# Substitutions in a nanobody against an NLP/P60 protein

The target is an NLP/P60 protein from Hypocreales.

Target sequence: MKSSSLVALGAGLAAAAPISASSLGASFFSVSSSVVVADGSEVVKRKNLPGLDDVQTANAVAIMNENYAQQLGRQGCIAAITTALTESSLRILANHVVPESLNYRHDGLGSDNDSVGIFQQRAVYYTDVACNMGAACSAGQFFSDMTAVGGWQTMDVATLCQEVQRSAIPEAYKKYVGMATSICQAARL

Starting nanobody, numbered sequentially along the chain: EVQLVESGGGVVQPGGSLRLSCAASGFTFSDYVMSWVRQAPGKGPEWVSSINMDSSFILYADSVKGRFTISRDNSKNTLYLQMNSLRPEDTALYYCARDTQRKSGGPGYVSSQGTLVTVSS

Predicted starting complex, target first:
Amino acid sequence: MKSSSLVALGAGLAAAAPISASSLGASFFSVSSSVVVADGSEVVKRKNLPGLDDVQTANAVAIMNENYAQQLGRQGCIAAITTALTESSLRILANHVVPESLNYRHDGLGSDNDSVGIFQQRAVYYTDVACNMGAACSAGQFFSDMTAVGGWQTMDVATLCQEVQRSAIPEAYKKYVGMATSICQAARL
Amino acid sequence: EVQLVESGGGVVQPGGSLRLSCAASGFTFSDYVMSWVRQAPGKGPEWVSSINMDSSFILYADSVKGRFTISRDNSKNTLYLQMNSLRPEDTALYYCARDTQRKSGGPGYVSSQGTLVTVSS
């Protein structure tokens, strides 16, 4: 029989996530939310990543799971998290200009041309709007473009993000590389 | 040099129709998303419609949806705008634009001339 323990989180945010084990020789983490029931059933909370709230943490985990599935290592994690932080603050954004985007789960609204989703992928170029509005699926599209960049494995991360995104503000990604690095390190990626 | 030349504008009564054309040269037309932008007298530019490279994805501003149809013929390097059920508020100078390729902003290059559409009763 395995014991459950609580891991205290320093952040001010909480989710209906599983509560993880303490440092008393065993630590348990759950990747899913638990339902709190009146009959005293176990409540398990998921630990938030550094500097992120519940929604941002869930989205970052989805991106990191896609990175793992594609075996892209630390570089892939940092590049994707940097980009999503810069583009949307790790929130899945719908856009009224792309009416289909409103039909999918979203964390907010954006208004940057026809950009939608967590990576702000322009719908006229990334025409699978359902995919754009999914954290994991859109991360797959980002990684497909990222791995086509020559030298991506060792390129400066902010430069790599700009090569993929071709944004109007080439220096914007530099701001979030440090935070993305901390997030990826916390996830042991 | 990138060149975009619009034609087909004119004066039409409300409820009428016009078809605009934009002849493109100086770049590989089939590699670019293309857009229509309009500017009414005394107003700023207003995006109208965009079409991707193979016409598989098309967007319209709410103000024109259902009335306007964008199309392209990559073999002729030409962009079109079919405008039906025209209204006085559609009166504007119409420009075609070569869109940016990925994440960077919206329509980039806009021709110097445009074609004038006047809808008057």

All structures and binding effects here are computed predictions, not experimental measurements.

## N52H and R102S

Binder Asn52 grazes target Val124 and Thr127, while binder Arg102 hydrogen-bonds to target Tyr126 and forms a salt bridge with Asp145. What happens with histidine and serine in their places?

The variant is predicted to bind far more weakly than the start. No reliable pose emerges. Serine probably cannot replace arginine's long, charged reach, but either substitution could be responsible.

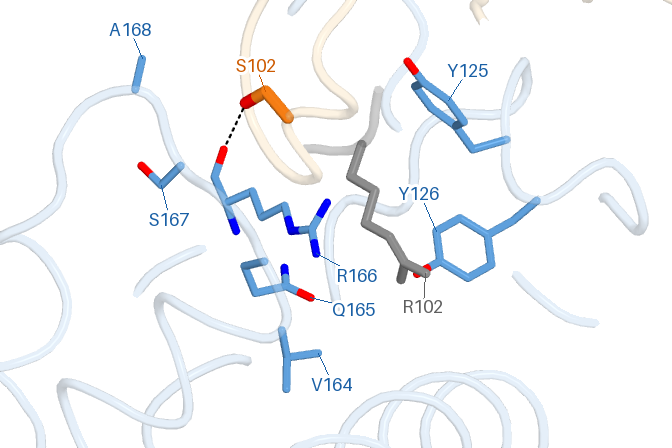
R102S near target Tyr125, Tyr126 and Arg166, with the old side chain gray, the new one orange and target residues blue. Dashes in these pictures mark polar contacts in a single prediction; the text follows the consensus of the predictions, so the two can differ.

## K103N

Binder Lys103 forms salt bridges with target Glu87 and Asp112, shares a backbone hydrogen bond with Gln165, and rests against Gln165 and Ser167. How does asparagine compare?

With asparagine, the nanobody is predicted to bind much more weakly. Its placement is uncertain, but a shorter, neutral side chain would presumably forfeit both salt bridges.

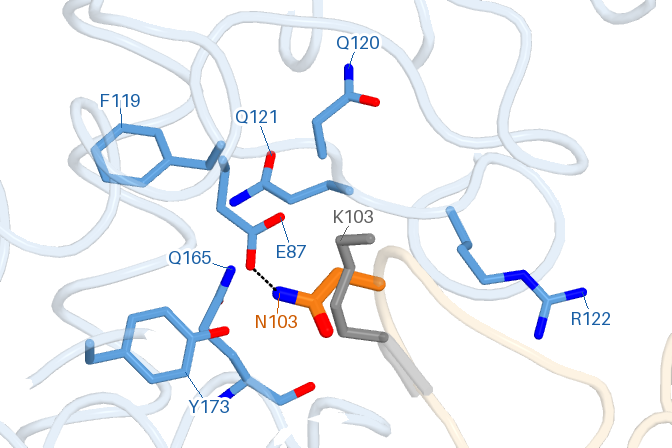
K103N among target Glu87, Arg122 and Gln165.

## Q101P

The backbone of binder Gln101 hydrogen-bonds to target Tyr125. What does proline do here?

This design is predicted to bind more weakly. Proline lies against Tyr125 without the hydrogen bond, possibly because it restricts the backbone and lacks an amide hydrogen.

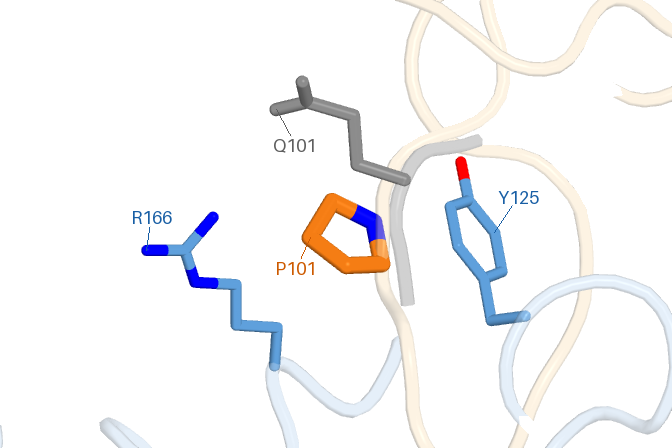
Q101P beside target Tyr125 and Arg166.

## N52T and D99Y

Binder Asn52 lightly contacts target Val124 and Thr127, and binder Asp99 forms a salt bridge with target Arg122. How do threonine and tyrosine fare?

The pair is predicted to bind far more weakly, and its contacts cannot be assigned. Removing the charge opposite Arg122 is a plausible cause, although neither substitution is tested alone.

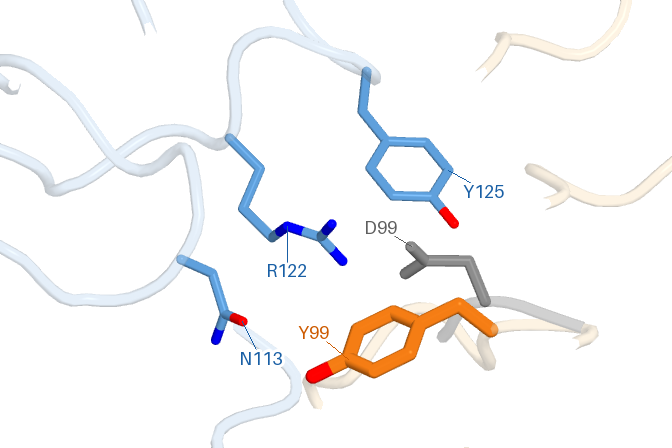
D99Y, overlaid on the earlier pose, near target Asn113, Arg122 and Tyr125.

## F57L

Binder Phe57 sits against target Ala123, Val124, Thr127 and Val129. What follows from a switch to leucine?

The leucine variant is predicted to bind more weakly. There is no dependable pose to explain why, but hydrophobicity alone seems insufficient here.

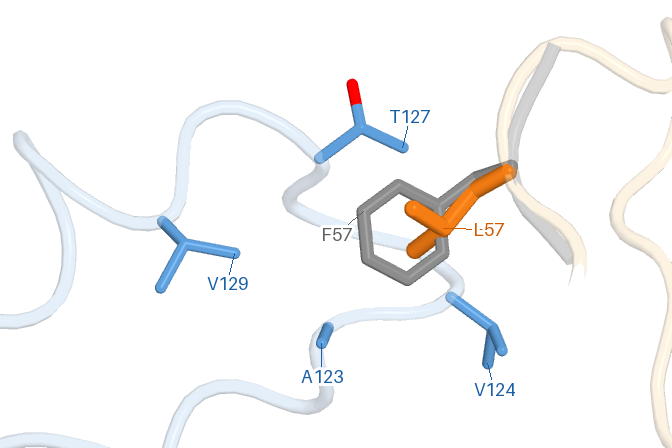
F57L, overlaid on the earlier pose, beside target Ala123, Val124, Thr127 and Val129.

## R102K

Binder Arg102 links target Tyr126 and Asp145. How does lysine, also positive, compare?

Despite keeping the charge, the design is predicted to bind more weakly. Its pose is unresolved; arginine's broader hydrogen-bonding group may matter in the starting interface.

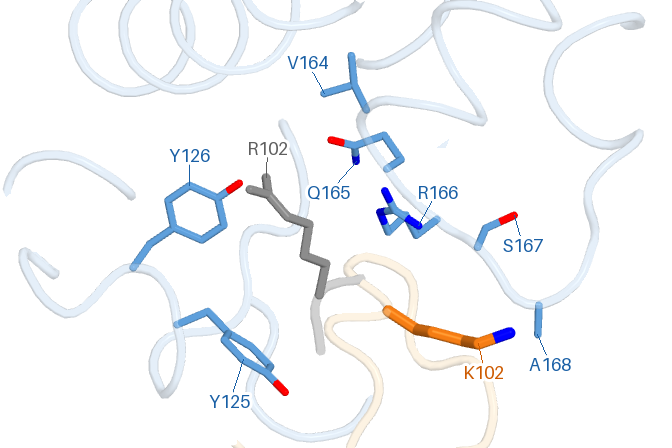
R102K near target Tyr125, Tyr126 and Gln165.

## R102H

What if histidine replaces binder Arg102, the partner of target Tyr126 and Asp145?

The resulting nanobody is predicted to bind more weakly. Histidine leans on target Tyr125 and Arg166 instead. Short and mostly neutral, it is probably a poor partner for Asp145.

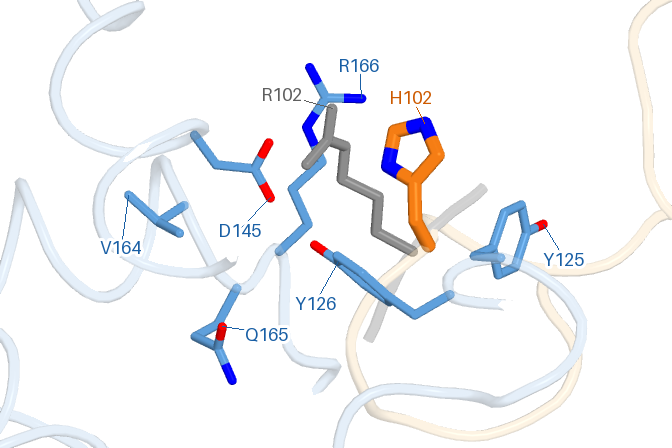
R102H among target Tyr125, Tyr126, Asp145 and Arg166.

## G106P

Binder Gly106, in the third binding loop, skims target Asn113 and Arg122. What is the effect of proline?

With proline, the binder is predicted to bind more weakly. No clear pose results; the loop may need backbone angles that proline cannot adopt.

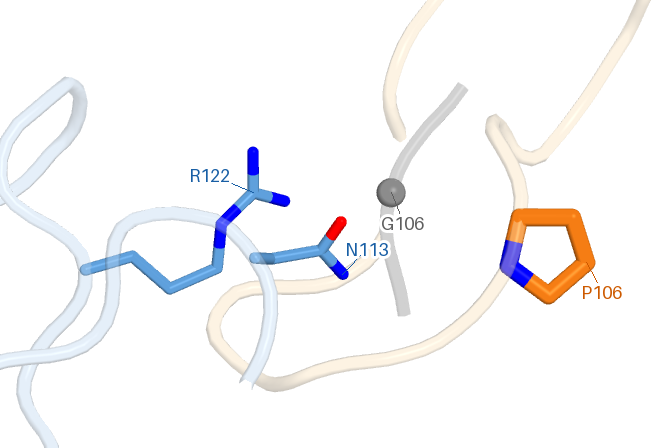
G106P beside target Asn113 and Arg122.

## G105Y

Binder Gly105 only just reaches target Ala168. What happens when it becomes tyrosine?

This variant is predicted to bind more weakly. Its contacts are uncertain, but the ring may crowd the loop or change its shape.

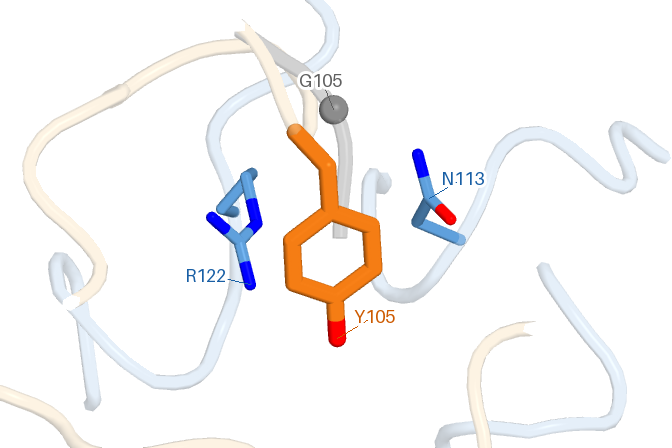
G105Y near target Asn113 and Arg122.

## Q101E and R102W

Binder Gln101 hydrogen-bonds through its backbone to target Tyr125, and binder Arg102 engages target Tyr126 and Asp145. How do glutamate and tryptophan compare?

Together they give a design predicted to bind far more weakly, with no trustworthy placement. A more negative loop may suit this acidic patch poorly, though the two effects cannot be separated.

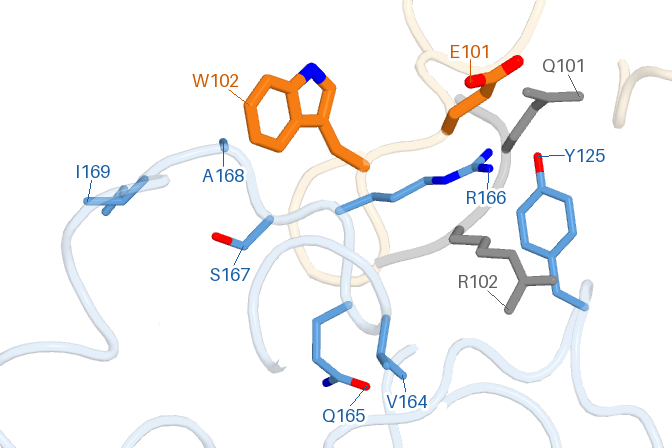
Q101E and R102W, overlaid on the earlier pose, near target Tyr125, Gln165 and Arg166.

## T100Y and R102F

The backbone of binder Thr100 also hydrogen-bonds to target Tyr125, while binder Arg102 holds target Tyr126 and Asp145. What do two aromatic replacements do?

The nanobody is predicted to bind much more weakly. Without a reliable pose, added bulk and lost charge both remain possible causes.

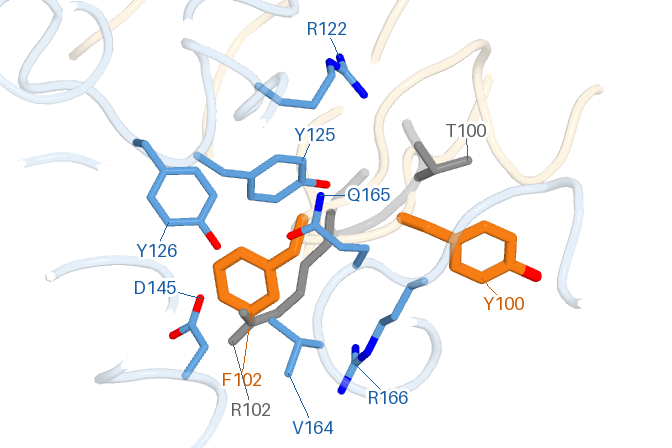
T100Y and R102F among target Arg122, Tyr125, Tyr126 and Asp145.

## G105R

Binder Gly105 makes marginal contact with target Ala168. How does arginine fare there?

It gives a variant predicted to bind more weakly, so the start remains the best design so far. The pose is uncertain, but the similar result with tyrosine suggests that glycine's smallness or flexibility matters.

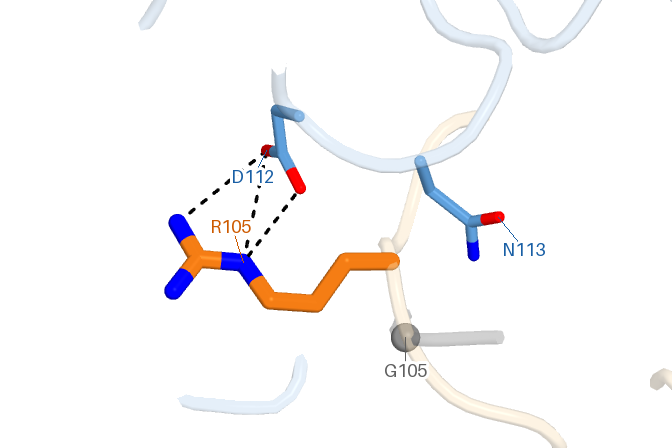
G105R near target Asp112 and Asn113.

## F57R

Binder Phe57 covers target Ala123, Val124, Thr127 and Val129. What happens when arginine replaces its ring?

This variant is predicted to bind more tightly and becomes the best design so far. Arg57 still lies against target Val124 and Thr127, hydrogen-bonds to the Thr127 backbone and forms a salt bridge with target Glu100. Its long stem probably preserves packing while its tip reaches polar partners.

Elsewhere, binder Trp47 gains contact with target Asp114, and binder Ser50 hydrogen-bonds to target Arg122 and touches Val124. These additions may also contribute.

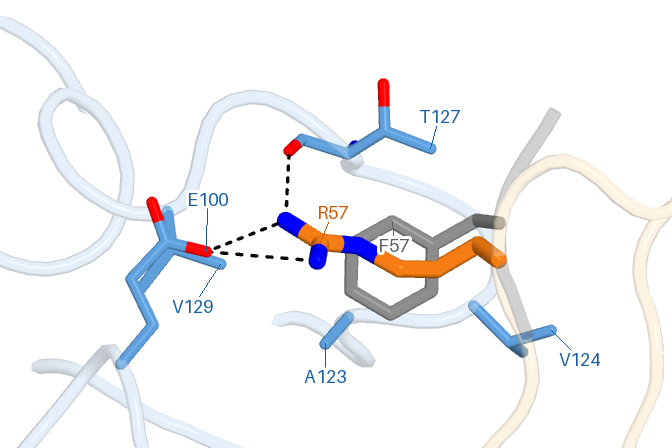
F57R among target Glu100, Val124 and Thr127.

## R102L and S104D

With F57R carried forward, binder Arg102 shares a backbone hydrogen bond with target Arg122, and both touches and hydrogen-bonds to Tyr126. Binder Ser104 hydrogen-bonds to target Glu87 and contacts Asp112. What do leucine and aspartate do?

The variant is predicted to bind far more weakly than the best design so far. Leu102 meets target Arg166, which Asp104 only grazes. Binder Gln101 gains packing against target Tyr125, but binder Trp47 and Ser50 lose their new packing, and binder Asp99 loses a backbone hydrogen bond. Repulsion between Asp104 and the target's acids may compound the loss of arginine's bonds.

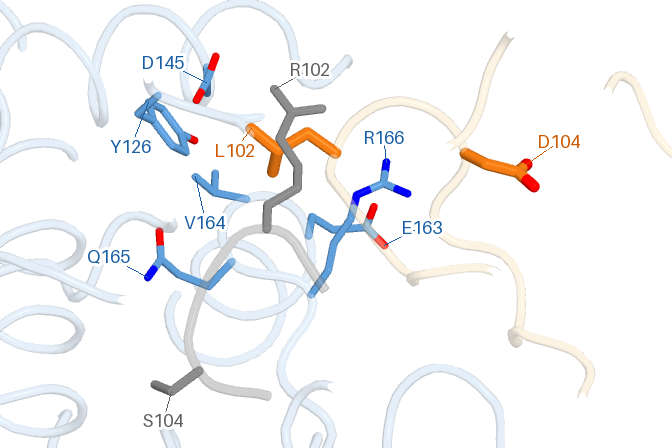
R102L and S104D, with the old binder overlaid on the new pose, near target Tyr126, Asp145 and Arg166.

## Q101S and R102K

Binder Gln101 now hydrogen-bonds to target Arg122 and the Arg166 backbone, while binder Arg102 engages target Arg122 and Tyr126. How do serine and lysine compare?

The design is predicted to bind about as tightly, and neither substitution is kept. Ser101 preserves both hydrogen bonds. Lys102 makes backbone hydrogen bonds with target Arg122 and Gln165, rests against Tyr125 and Tyr126, and forms a salt bridge with Asp145. Lysine thus seems tolerable in this setting, whether because of F57R, Q101S or both.

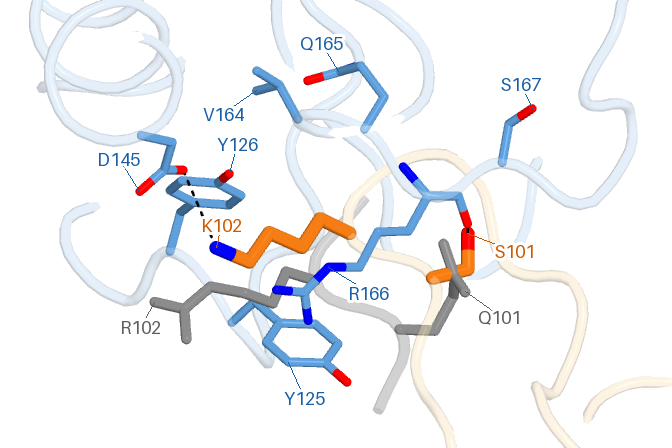
Q101S and R102K among target Tyr125, Tyr126, Asp145 and Arg166.

## R102Y and G105N

Binder Arg102 hydrogen-bonds to target Tyr126 and the Arg122 backbone, and binder Gly105 brushes target Ala168. What follows from tyrosine and asparagine?

This combination is predicted to bind more weakly. Tyr102 keeps the backbone bond and contacts target Tyr125, Tyr126 and Arg166, while Asn105 settles against Ala168. The extra packing may not repay the loss of a charge, the Tyr126 hydrogen bond or glycine's flexibility.

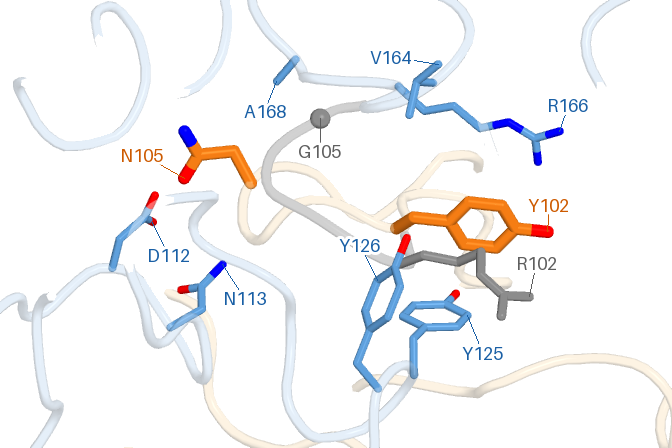
R102Y and G105N near target Tyr125, Tyr126, Arg166 and Ala168.

## V33I and L59F

Binder Val33 touches target Val124 and Tyr125, and binder Leu59 touches target Asp114, Ala123 and Val124. What happens when both become larger?

The nanobody is predicted to bind more tightly, and both substitutions are kept. Ile33 retains the same partners, while Phe59 adds target Val98. Binder Arg57 loses its salt bridge to target Glu100, and binder Asp99 and Gln101 each lose a backbone hydrogen bond. Fuller hydrophobic packing probably outweighs these losses, although neither substitution can be credited alone.

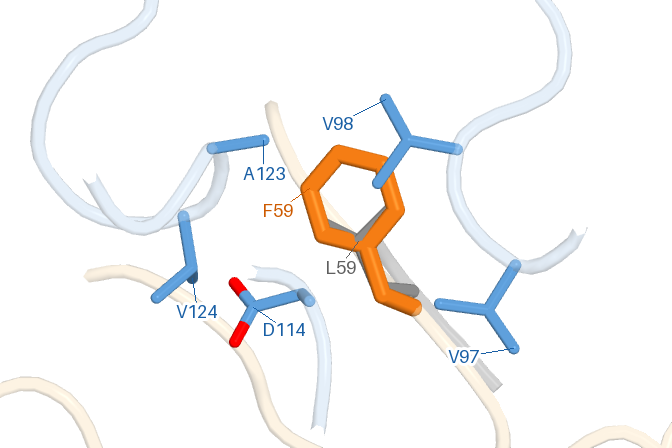
L59F among target Val97, Val98, Asp114, Ala123 and Val124.

## V33I, F57R and L59F together

The best design overall carries these three substitutions and is predicted to bind far more tightly than the start, with a confidently modelled interface.

Final sequence: EVQLVESGGGVVQPGGSLRLSCAASGFTFSDYIMSWVRQAPGKGPEWVSSINMDSSRIFYADSVKGRFTISRDNSKNTLYLQMNSLRPEDTALYYCARDTQRKSGGPGYVSSQGTLVTVSS

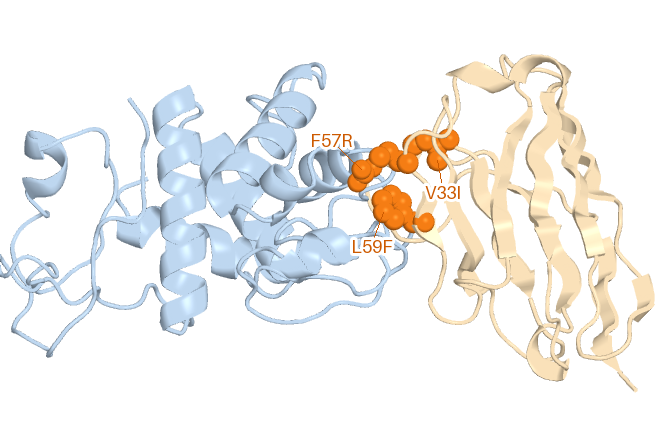
The final complex, with the target pale blue, the binder pale orange and the V33I, F57R and L59F side chains as orange spheres.

The predictions favor a binder that surrounds target Val124, here with Ile33, Ser50, Asn52, Arg57 and Phe59. Larger hydrophobic side chains at binder positions 33 and 59 are favored as a pair, alongside Trp47 against target Val97, Asn113 and Asp114. Position 57 does best with arginine, even though its salt bridge does not persist.

They also favor matched charges in the third binding loop: binder Asp99 opposite target Arg122, binder Arg102 opposite target Asp145, and binder Lys103 between target Glu87 and Asp112. Lysine at 102 is tolerated in only one of the two settings tried.

The models argue against uncharged replacements at 102, asparagine at 103, leucine at 57, proline at 101 or 106, and bulky side chains at 105. Added acids at 101 or 104 and tyrosine at 99 or 100 also look unfavorable, though that evidence comes only from paired substitutions.